# Substitutions in a minibinder against a putative nickel-responsive regulator

The target is a putative nickel-responsive regulator, and the sequence used here may represent just one domain of it. The binding site lies mostly on beta strands, where hydrophobic leucine, valine and isoleucine side chains mix with threonines, histidines and a few charged residues.

Target sequence: MGKLTRFGVSLDEELLEPFDALCAVKGYSNRSEAIRDLIRKALVAEEWQQADGQGAGTLTLVYDHHKNDLARRLTQMQHDEHDIIIATLHVHLDHHNCLEVLILKGEAARVRALADKLISCKGVKHGTFSGTTTGQDLA

The binder is a 71-residue miniprotein that meets this site mainly through four strands.

Starting binder: NDREYVLEIDEEPEPGTWVLTRLHVRIRRIIINGTYYYMIDIRFIFRDAEGEEQIIDLRMRVPVPEPDLNQ

A model of the two together, with the target as the first chain:
Amino acid sequence: MGKLTRFGVSLDEELLEPFDALCAVKGYSNRSEAIRDLIRKALVAEEWQQADGQGAGTLTLVYDHHKNDLARRLTQMQHDEHDIIIATLHVHLDHHNCLEVLILKGEAARVRALADKLISCKGVKHGTFSGTTTGQDLA
Amino acid sequence: NDREYVLEIDEEPEPGTWVLTRLHVRIRRIIINGTYYYMIDIRFIFRDAEGEEQIIDLRMRVPVPEPDLNQ
């Protein structure tokens, strides 16, 4: 935990008013709390981009297993990337919708690349990656 | 119609790392303006080697595009 440092920022009202509204919706106590969280998130995102360190995360997909051969591709990727995909939860929502949650662990670059590849597959209706880094804890 | 799943992952975090240890999935079918959707809520629980938890929540709304929803 480091010593706090102060700085000031000048912003147009066109930007600041929506930011204050967002802070209120998200439950931040003040601008400083919100800005610290944004800075942490940006640094975590940059760590994921830099391809260093271990990452842990999840990939949540919704898709139709009858279309675009996606179910077969997911099975093949799970087999080929078994060192990154450590577990899955598969739920048959209905005849045309499957929910798949993939638990991922590995080098951040490989984890991110796999997530991006799967999200961009034809037939994926919804795809969301949720994760955190294994680098230095910036919180 | 209202389904819940809990998955516990038996992974040990290395020092300085986070791993997913538990997730909770809740799936509900909702109606908006006469159209059915799945509301999918997922809570991800990550732990570090010191036992600290980080919780990430995801909510998804998925339209039900097919007429053959047999419930």

Every structure and binding outcome here comes from computation, not measurement. Each candidate makes one substitution in the parent, meaning the best design so far, and is ranked against it.

## Y5V

Binder Y5, in the first strand, rests against target V91. The binder with Y5V is predicted to underperform the parent.

The candidate has no reliably modelled pose, so its contacts are unknown. Valine suits a strand but is much shorter than tyrosine, and it may fail to cover the hydrophobic surface that the ring reaches. Y5 stays.

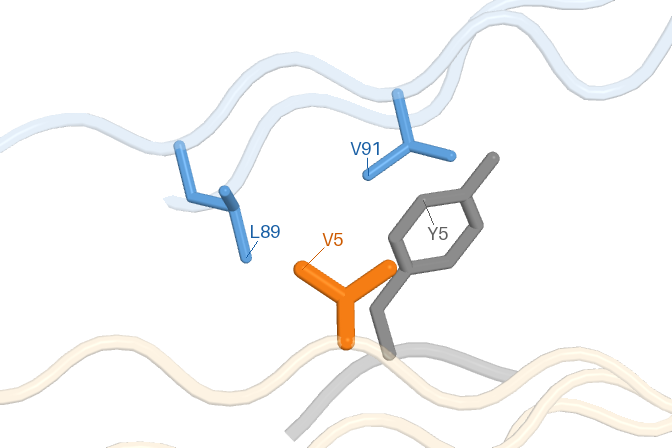
Y5V near target L89 and V91, with the old side chain in gray, the new one in orange and target residues in blue. These views use one predicted model apiece and draw its polar contacts as dashes; the text counts only contacts that most of the models share.

## E66D

Binder E66 lies in the loop near the C-terminus and has no consistent contact with the target. For the E66D variant, predicted binding is about the same as the parent's.

Aspartate finds no lasting partner either. It keeps the negative charge on a slightly shorter side chain, which probably matters little here. The parent is retained.

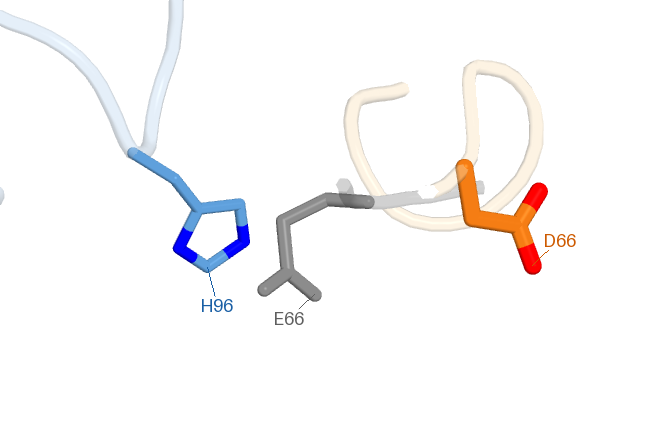
The binder's E66D substitution, shown with target H96.

## V62A

Binder V62, in the fourth strand, sits against the target's own V62 and its H126. The thing to know about V62A is that it weakens the predicted interaction.

No dependable pose emerges. Alanine lacks valine's branching methyl groups, so a likely cost is lost hydrophobic packing on this part of the site. The binder keeps its valine.

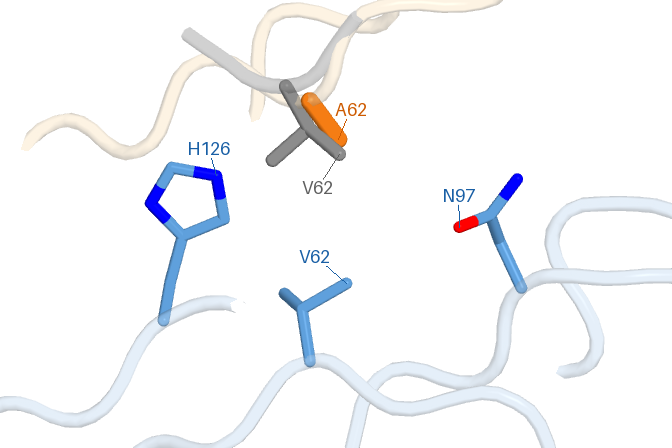
V62A laid onto the parent's pose, with target V62, N97 and H126.

## W18T

Binder W18, in the loop before the second strand, only grazes target A56, T132 and T134. The binder with W18T falls short of the parent in predicted binding.

Its placement on the target is uncertain. The broad tryptophan ring may shield more surface than its light contacts suggest, or it may support the binder's own loop. W18 is kept.

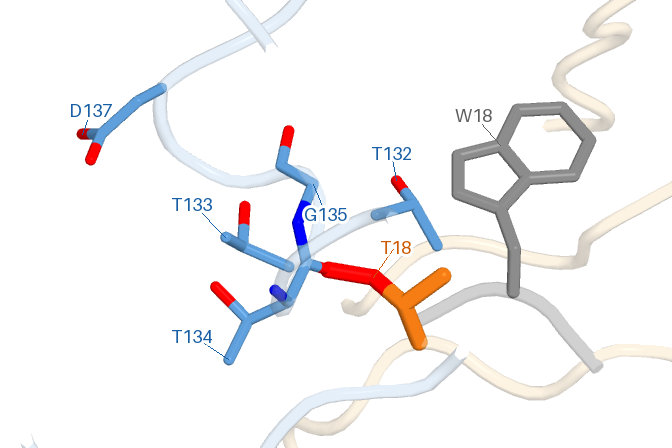
W18T alongside target T132, T133, T134, G135 and D137.

## P63N

Binder P63, toward the end of the fourth strand, brushes target H126. For the P63N variant, the interface is predicted to bind worse.

The model cannot place this candidate with confidence. Asparagine loosens proline's backbone restraint and adds a polar amide, but there are no trustworthy contacts to show what causes the loss. The substitution is dropped.

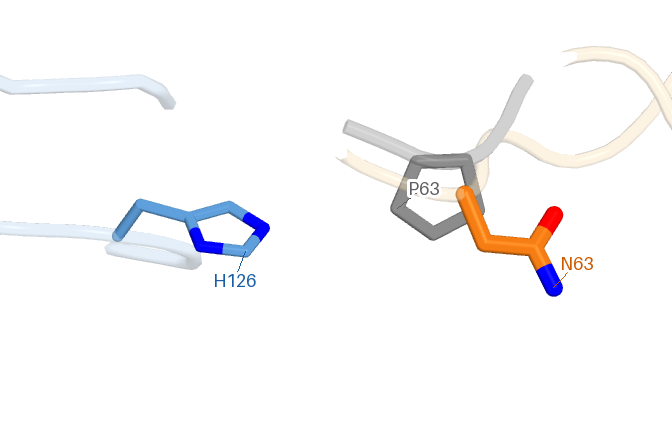
P63N superimposed on the parent's pose, next to target H126.

## L69N

Binder L69 belongs to the C-terminal loop and has no regular partner on the target. Changing it to asparagine weakens the computed interaction.

The resulting pose is unreliable, and the parent's contacts do not explain the decline. Leucine might make a hydrophobic contact within the binder that asparagine cannot replace. L69 remains.

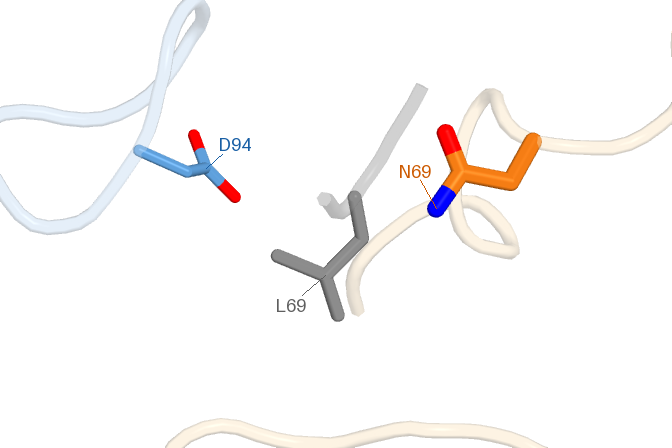
L69N laid onto the parent's pose, with target D94.

## F44A

Binder F44, in the third strand, presses its ring against target T58. The binder with F44A roughly matches the parent in predicted binding.

Alanine makes only glancing contact with target T58 and I103. Elsewhere, binder I27 gains target L99 and binder D68 gains target H95, while binder E11 loses target I86 and binder L58 loses target T60. These changes may offset one another, and the ring appears dispensable. The parent is unchanged.

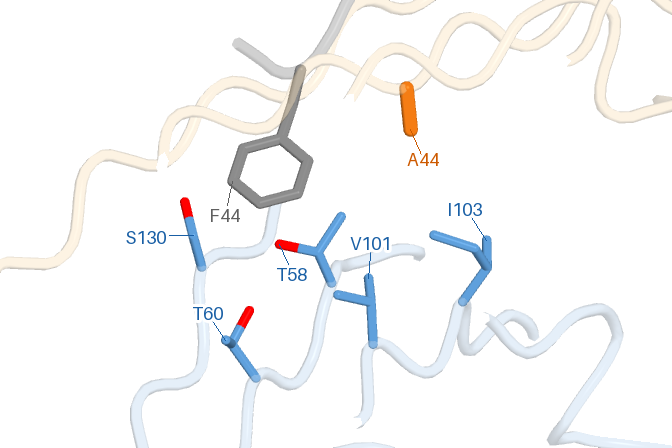
F44A among target T58, T60, V101, I103 and S130.

## F44S

The same binder phenylalanine, lying against target T58, now becomes serine. For the F44S variant, the interface is predicted to bind far better.

Serine itself only skims target T58. Binder I9 now packs against target I103, and binder L23 against target V101. Binder E11, L20 and L58 lose their contacts with target I86, T58 and T60, respectively.

Removing bulk cannot be the whole explanation, because alanine does that too. A small polar side chain may suit the nearby threonine while letting hydrophobic neighbors settle differently, although no hydrogen bond from serine to the target is seen. F44S is carried forward in the new parent.

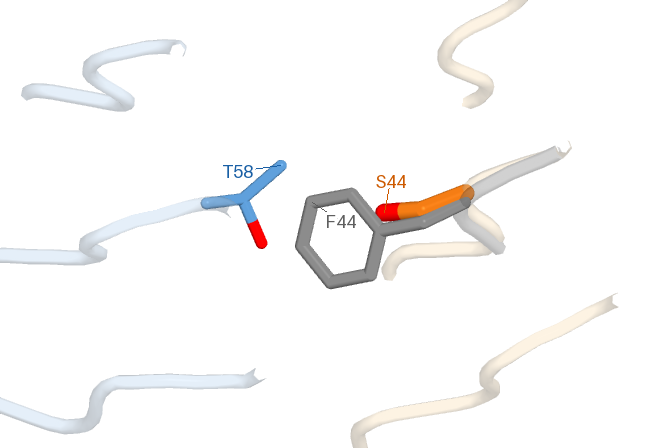
F44S beside target T58, with the previous binder laid onto the new pose.

## P63G

Binder P63, still in light contact with target H126, is replaced by glycine. This substitution strengthens the predicted interaction.

Glycine makes no stable target contact, so the benefit may come from the backbone. Asparagine also removes the proline ring but fares worse, albeit in an earlier parent. That suggests something particular to glycine, such as its wide range of backbone angles or its lack of a side chain. The parent now carries F44S/P63G.

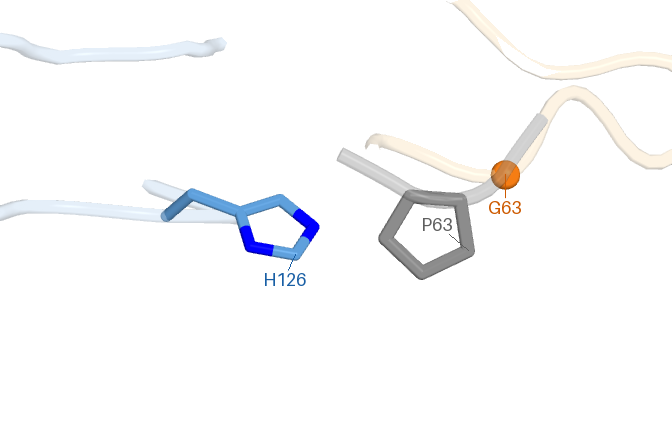
The binder's P63G substitution near target H126.

## D68Y

Binder D68, in the C-terminal loop, has no persistent target contact in this parent. The binder with D68Y is predicted to underperform the parent by a wide margin.

Tyrosine gains no steady partner, and the binder shifts on the target. Local contacts do not account for the drop. Losing the charge or adding a bulky ring could alter how the loop sits. D68 stays.

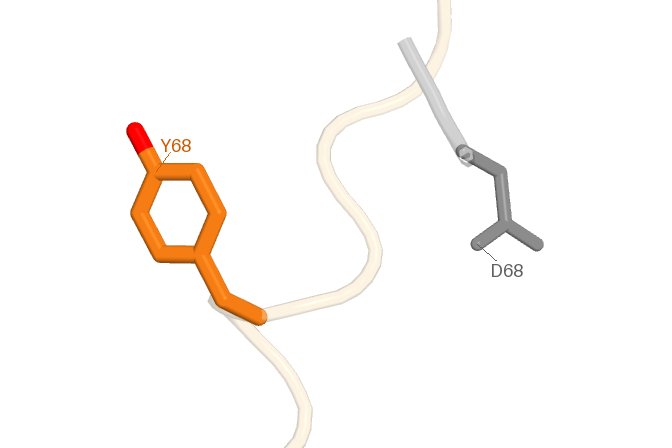
D68Y with the parent laid onto the new pose and no target residue close enough to draw.

## L7S

Binder L7, in the first strand, lightly touches target A87 and I103. For the L7S variant, modelled binding is far worse.

Serine holds no target contact, and the pose moves. Binder I9 leaves target I103, binder T17 leaves target Q54, and the salt bridge from binder E11 to target K105 breaks. In exchange, binder W18 forms a backbone hydrogen bond with target K105, and binder I42 meets target T58 and V101.

Leucine may help seat the first strand beside a hydrophobic patch, a job for which serine is poorly suited. The parent keeps L7.

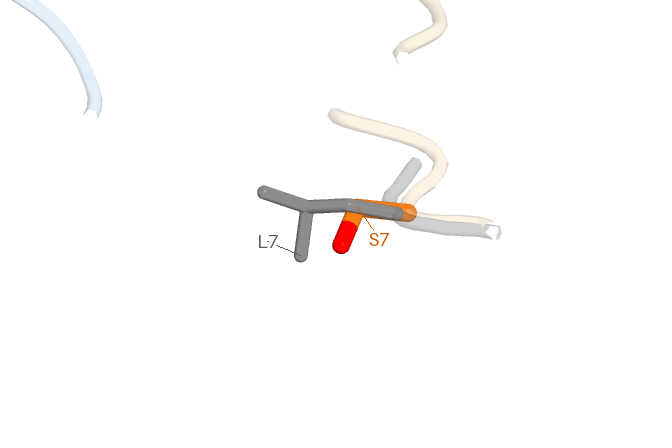
L7S with the parent superimposed on the new pose; no target residue is near enough to appear.

## M60F

Binder M60, in the fourth strand, lies against target T60 and H126. The thing to know about M60F is that it is expected to strengthen the interaction.

Phenylalanine keeps both partners and also reaches target V62. Elsewhere, binder L23 gains target L89, and binder Q54 hydrogen bonds to both the backbone and side chain of target T133. Binder I56 loses target G131, and binder V62 loses target H126.

A broad, rigid ring plausibly fills this patch better than flexible methionine, and the more distant changes may also help. The parent becomes F44S/M60F/P63G.

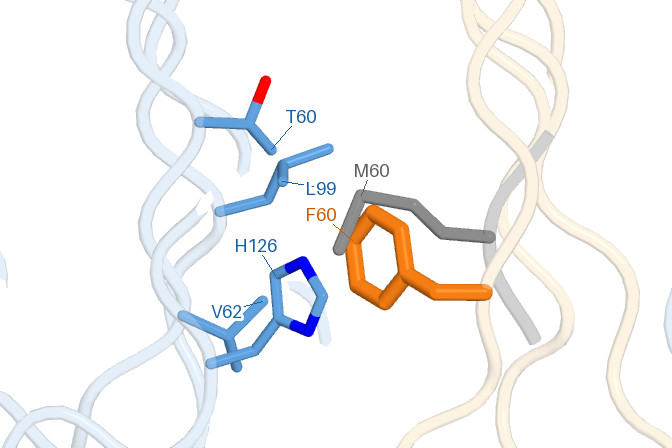
M60F with target T60, V62, L99 and H126.

## I56N

Binder I56, also in the fourth strand, packs against target S130 and T132. The binder with I56N trails the parent badly in predicted binding.

There is no reliable pose to inspect. Although both target partners are polar, they also offer carbon surfaces for packing. Asparagine may pay to shed water without finding a hydrogen bond, and it generally favors strands less than isoleucine does. I56 is retained.

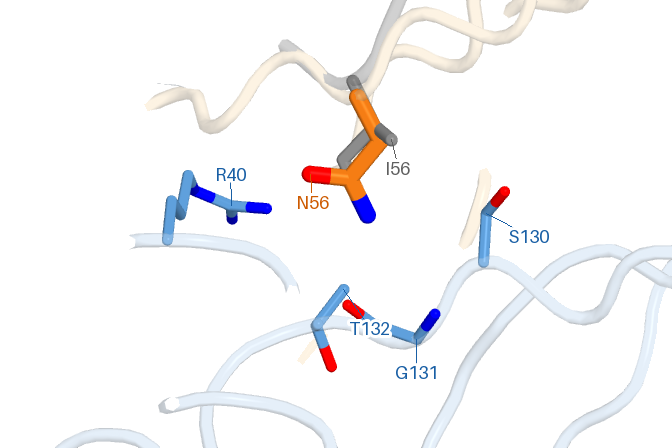
I56N laid onto the parent's pose, with target R40, S130, G131 and T132.

## D68E

In the current parent, binder D68 makes faint contact with target H95 and H96. For the D68E variant, computed binding is essentially unchanged.

Glutamate has no consistent target contact, so those light touches seem to add little. Taken with D68Y, this suggests that the loop accepts either acidic residue more readily than an aromatic one. The substitution is not carried forward.

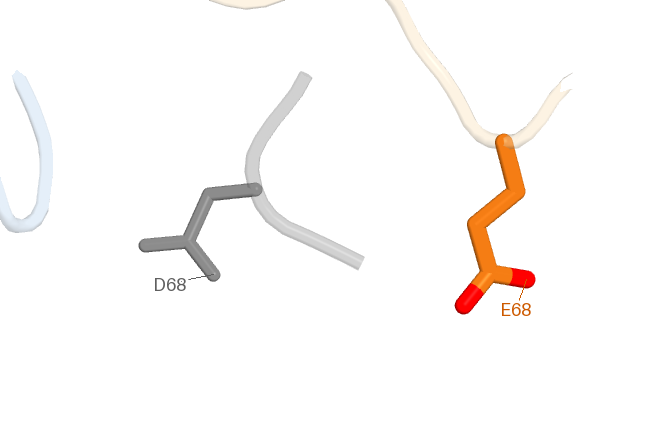
D68E with the parent laid onto the new pose and no target residue within drawing range.

## Q71H

Q71, the binder's last residue, just reaches target H95. Swapping it for histidine leaves the predicted interaction about where it is.

Histidine forms no lasting contact. Chain ends are often mobile and exposed to water, which may be why either polar residue serves. Q71 stays.

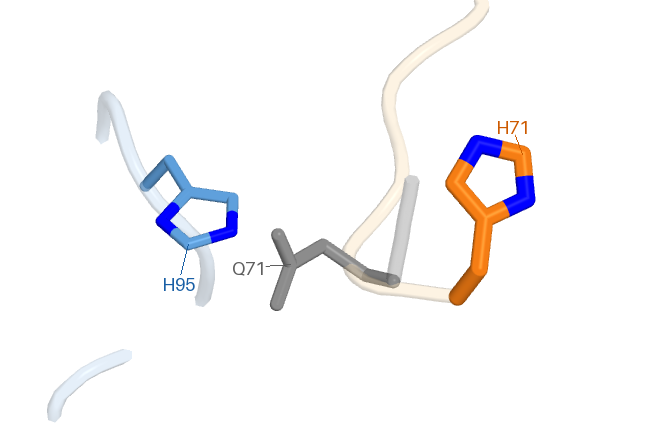
The binder's Q71H substitution, shown with target H95.

## G16L

Binder G16 sits in the loop between the first two strands, without a steady target partner. The binder with G16L is predicted to fall far behind the parent.

Leucine finds no partner either, but other contacts change. Binder L7 gains target L89, binder L20 gains target T58, and binder E14 forms a salt bridge with target K105. Meanwhile, binder V19, L23 and F46 lose their packing against target K105, L89 and T132, respectively. The loop may need a shape that glycine adopts more easily than leucine. G16 is kept.

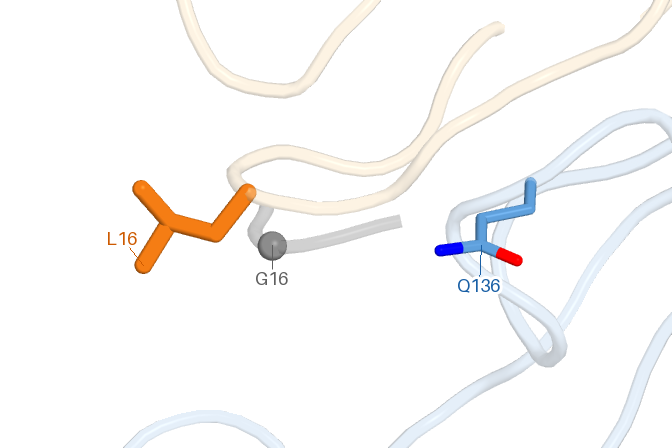
The binder's G16L substitution near target Q136.

## L23Y

Binder L23, in the second strand, nestles against target L89 and V101. For the L23Y variant, the interface is predicted to bind far worse.

Tyrosine hydrogen bonds to the backbone of target T88 and contacts target L89 and I103, but the pose shifts. Binder I42 gains target V101, binder V62 regains target H126, and binder S44 hydrogen bonds to target T58. Binder I9, V19 and F46 lose target I103, K105 and G57, respectively.

The larger side chain probably disrupts a close hydrophobic fit, at a cost that the new hydrogen bonds cannot repay. L23 remains.

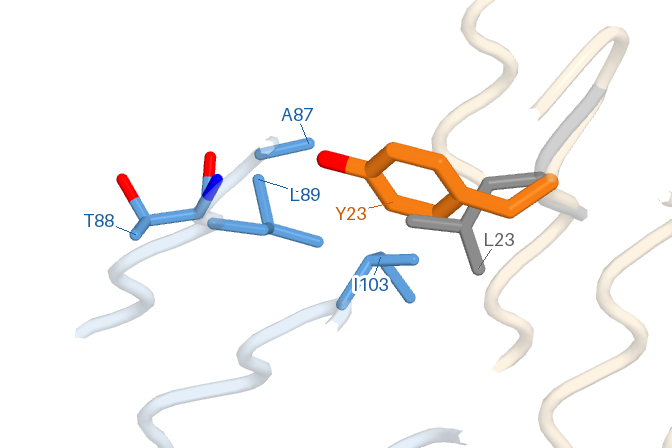
L23Y with target A87, T88, L89 and I103, and the parent laid onto the new pose.

## F44S/M60F/P63G and what the target wants

The best design overall carries F44S/M60F/P63G. It is predicted to bind far better than the start, and its interface is modelled with confidence.

Final binder: NDREYVLEIDEEPEPGTWVLTRLHVRIRRIIINGTYYYMIDIRSIFRDAEGEEQIIDLRFRVGVPEPDLNQ

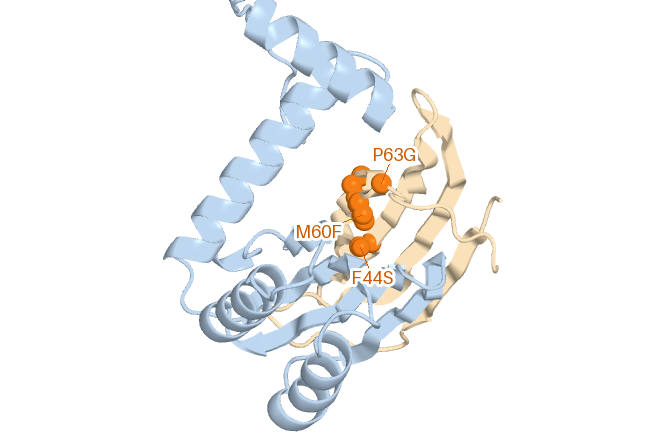
The final complex, with the target in pale blue, the binder in pale orange and the side chains that differ from the start as orange spheres.

The predictions favor a binder that covers target L89, V91, L93, L99, V101 and I103 with well-fitted hydrophobic side chains, supplied here by binder Y5, I9, L20, L23, V25, I27 and I40. Along the binder's fourth strand, they favor isoleucine at 56 against target S130 and T132, an aromatic ring at 60 against target T60, V62 and H126, and valine over alanine at 62.

Polar contacts accompany this packing, though no candidate tests them directly. Binder R3 hydrogen bonds to the backbone of target H92 and L93, binder Y38 to target L93 and D94, and binder Q54 to target T133. Binder E11 pairs with target K105.

Elsewhere on the binder, the predictions prefer serine to phenylalanine or alanine at 44, glycine at 16 and 63, and an acidic residue at 68. They argue against tyrosine at 23 or 68, against shrinking Y5 to valine, and against trading L7, W18, I56 or L69 for small polar residues, even where the original side chain has little contact with the target.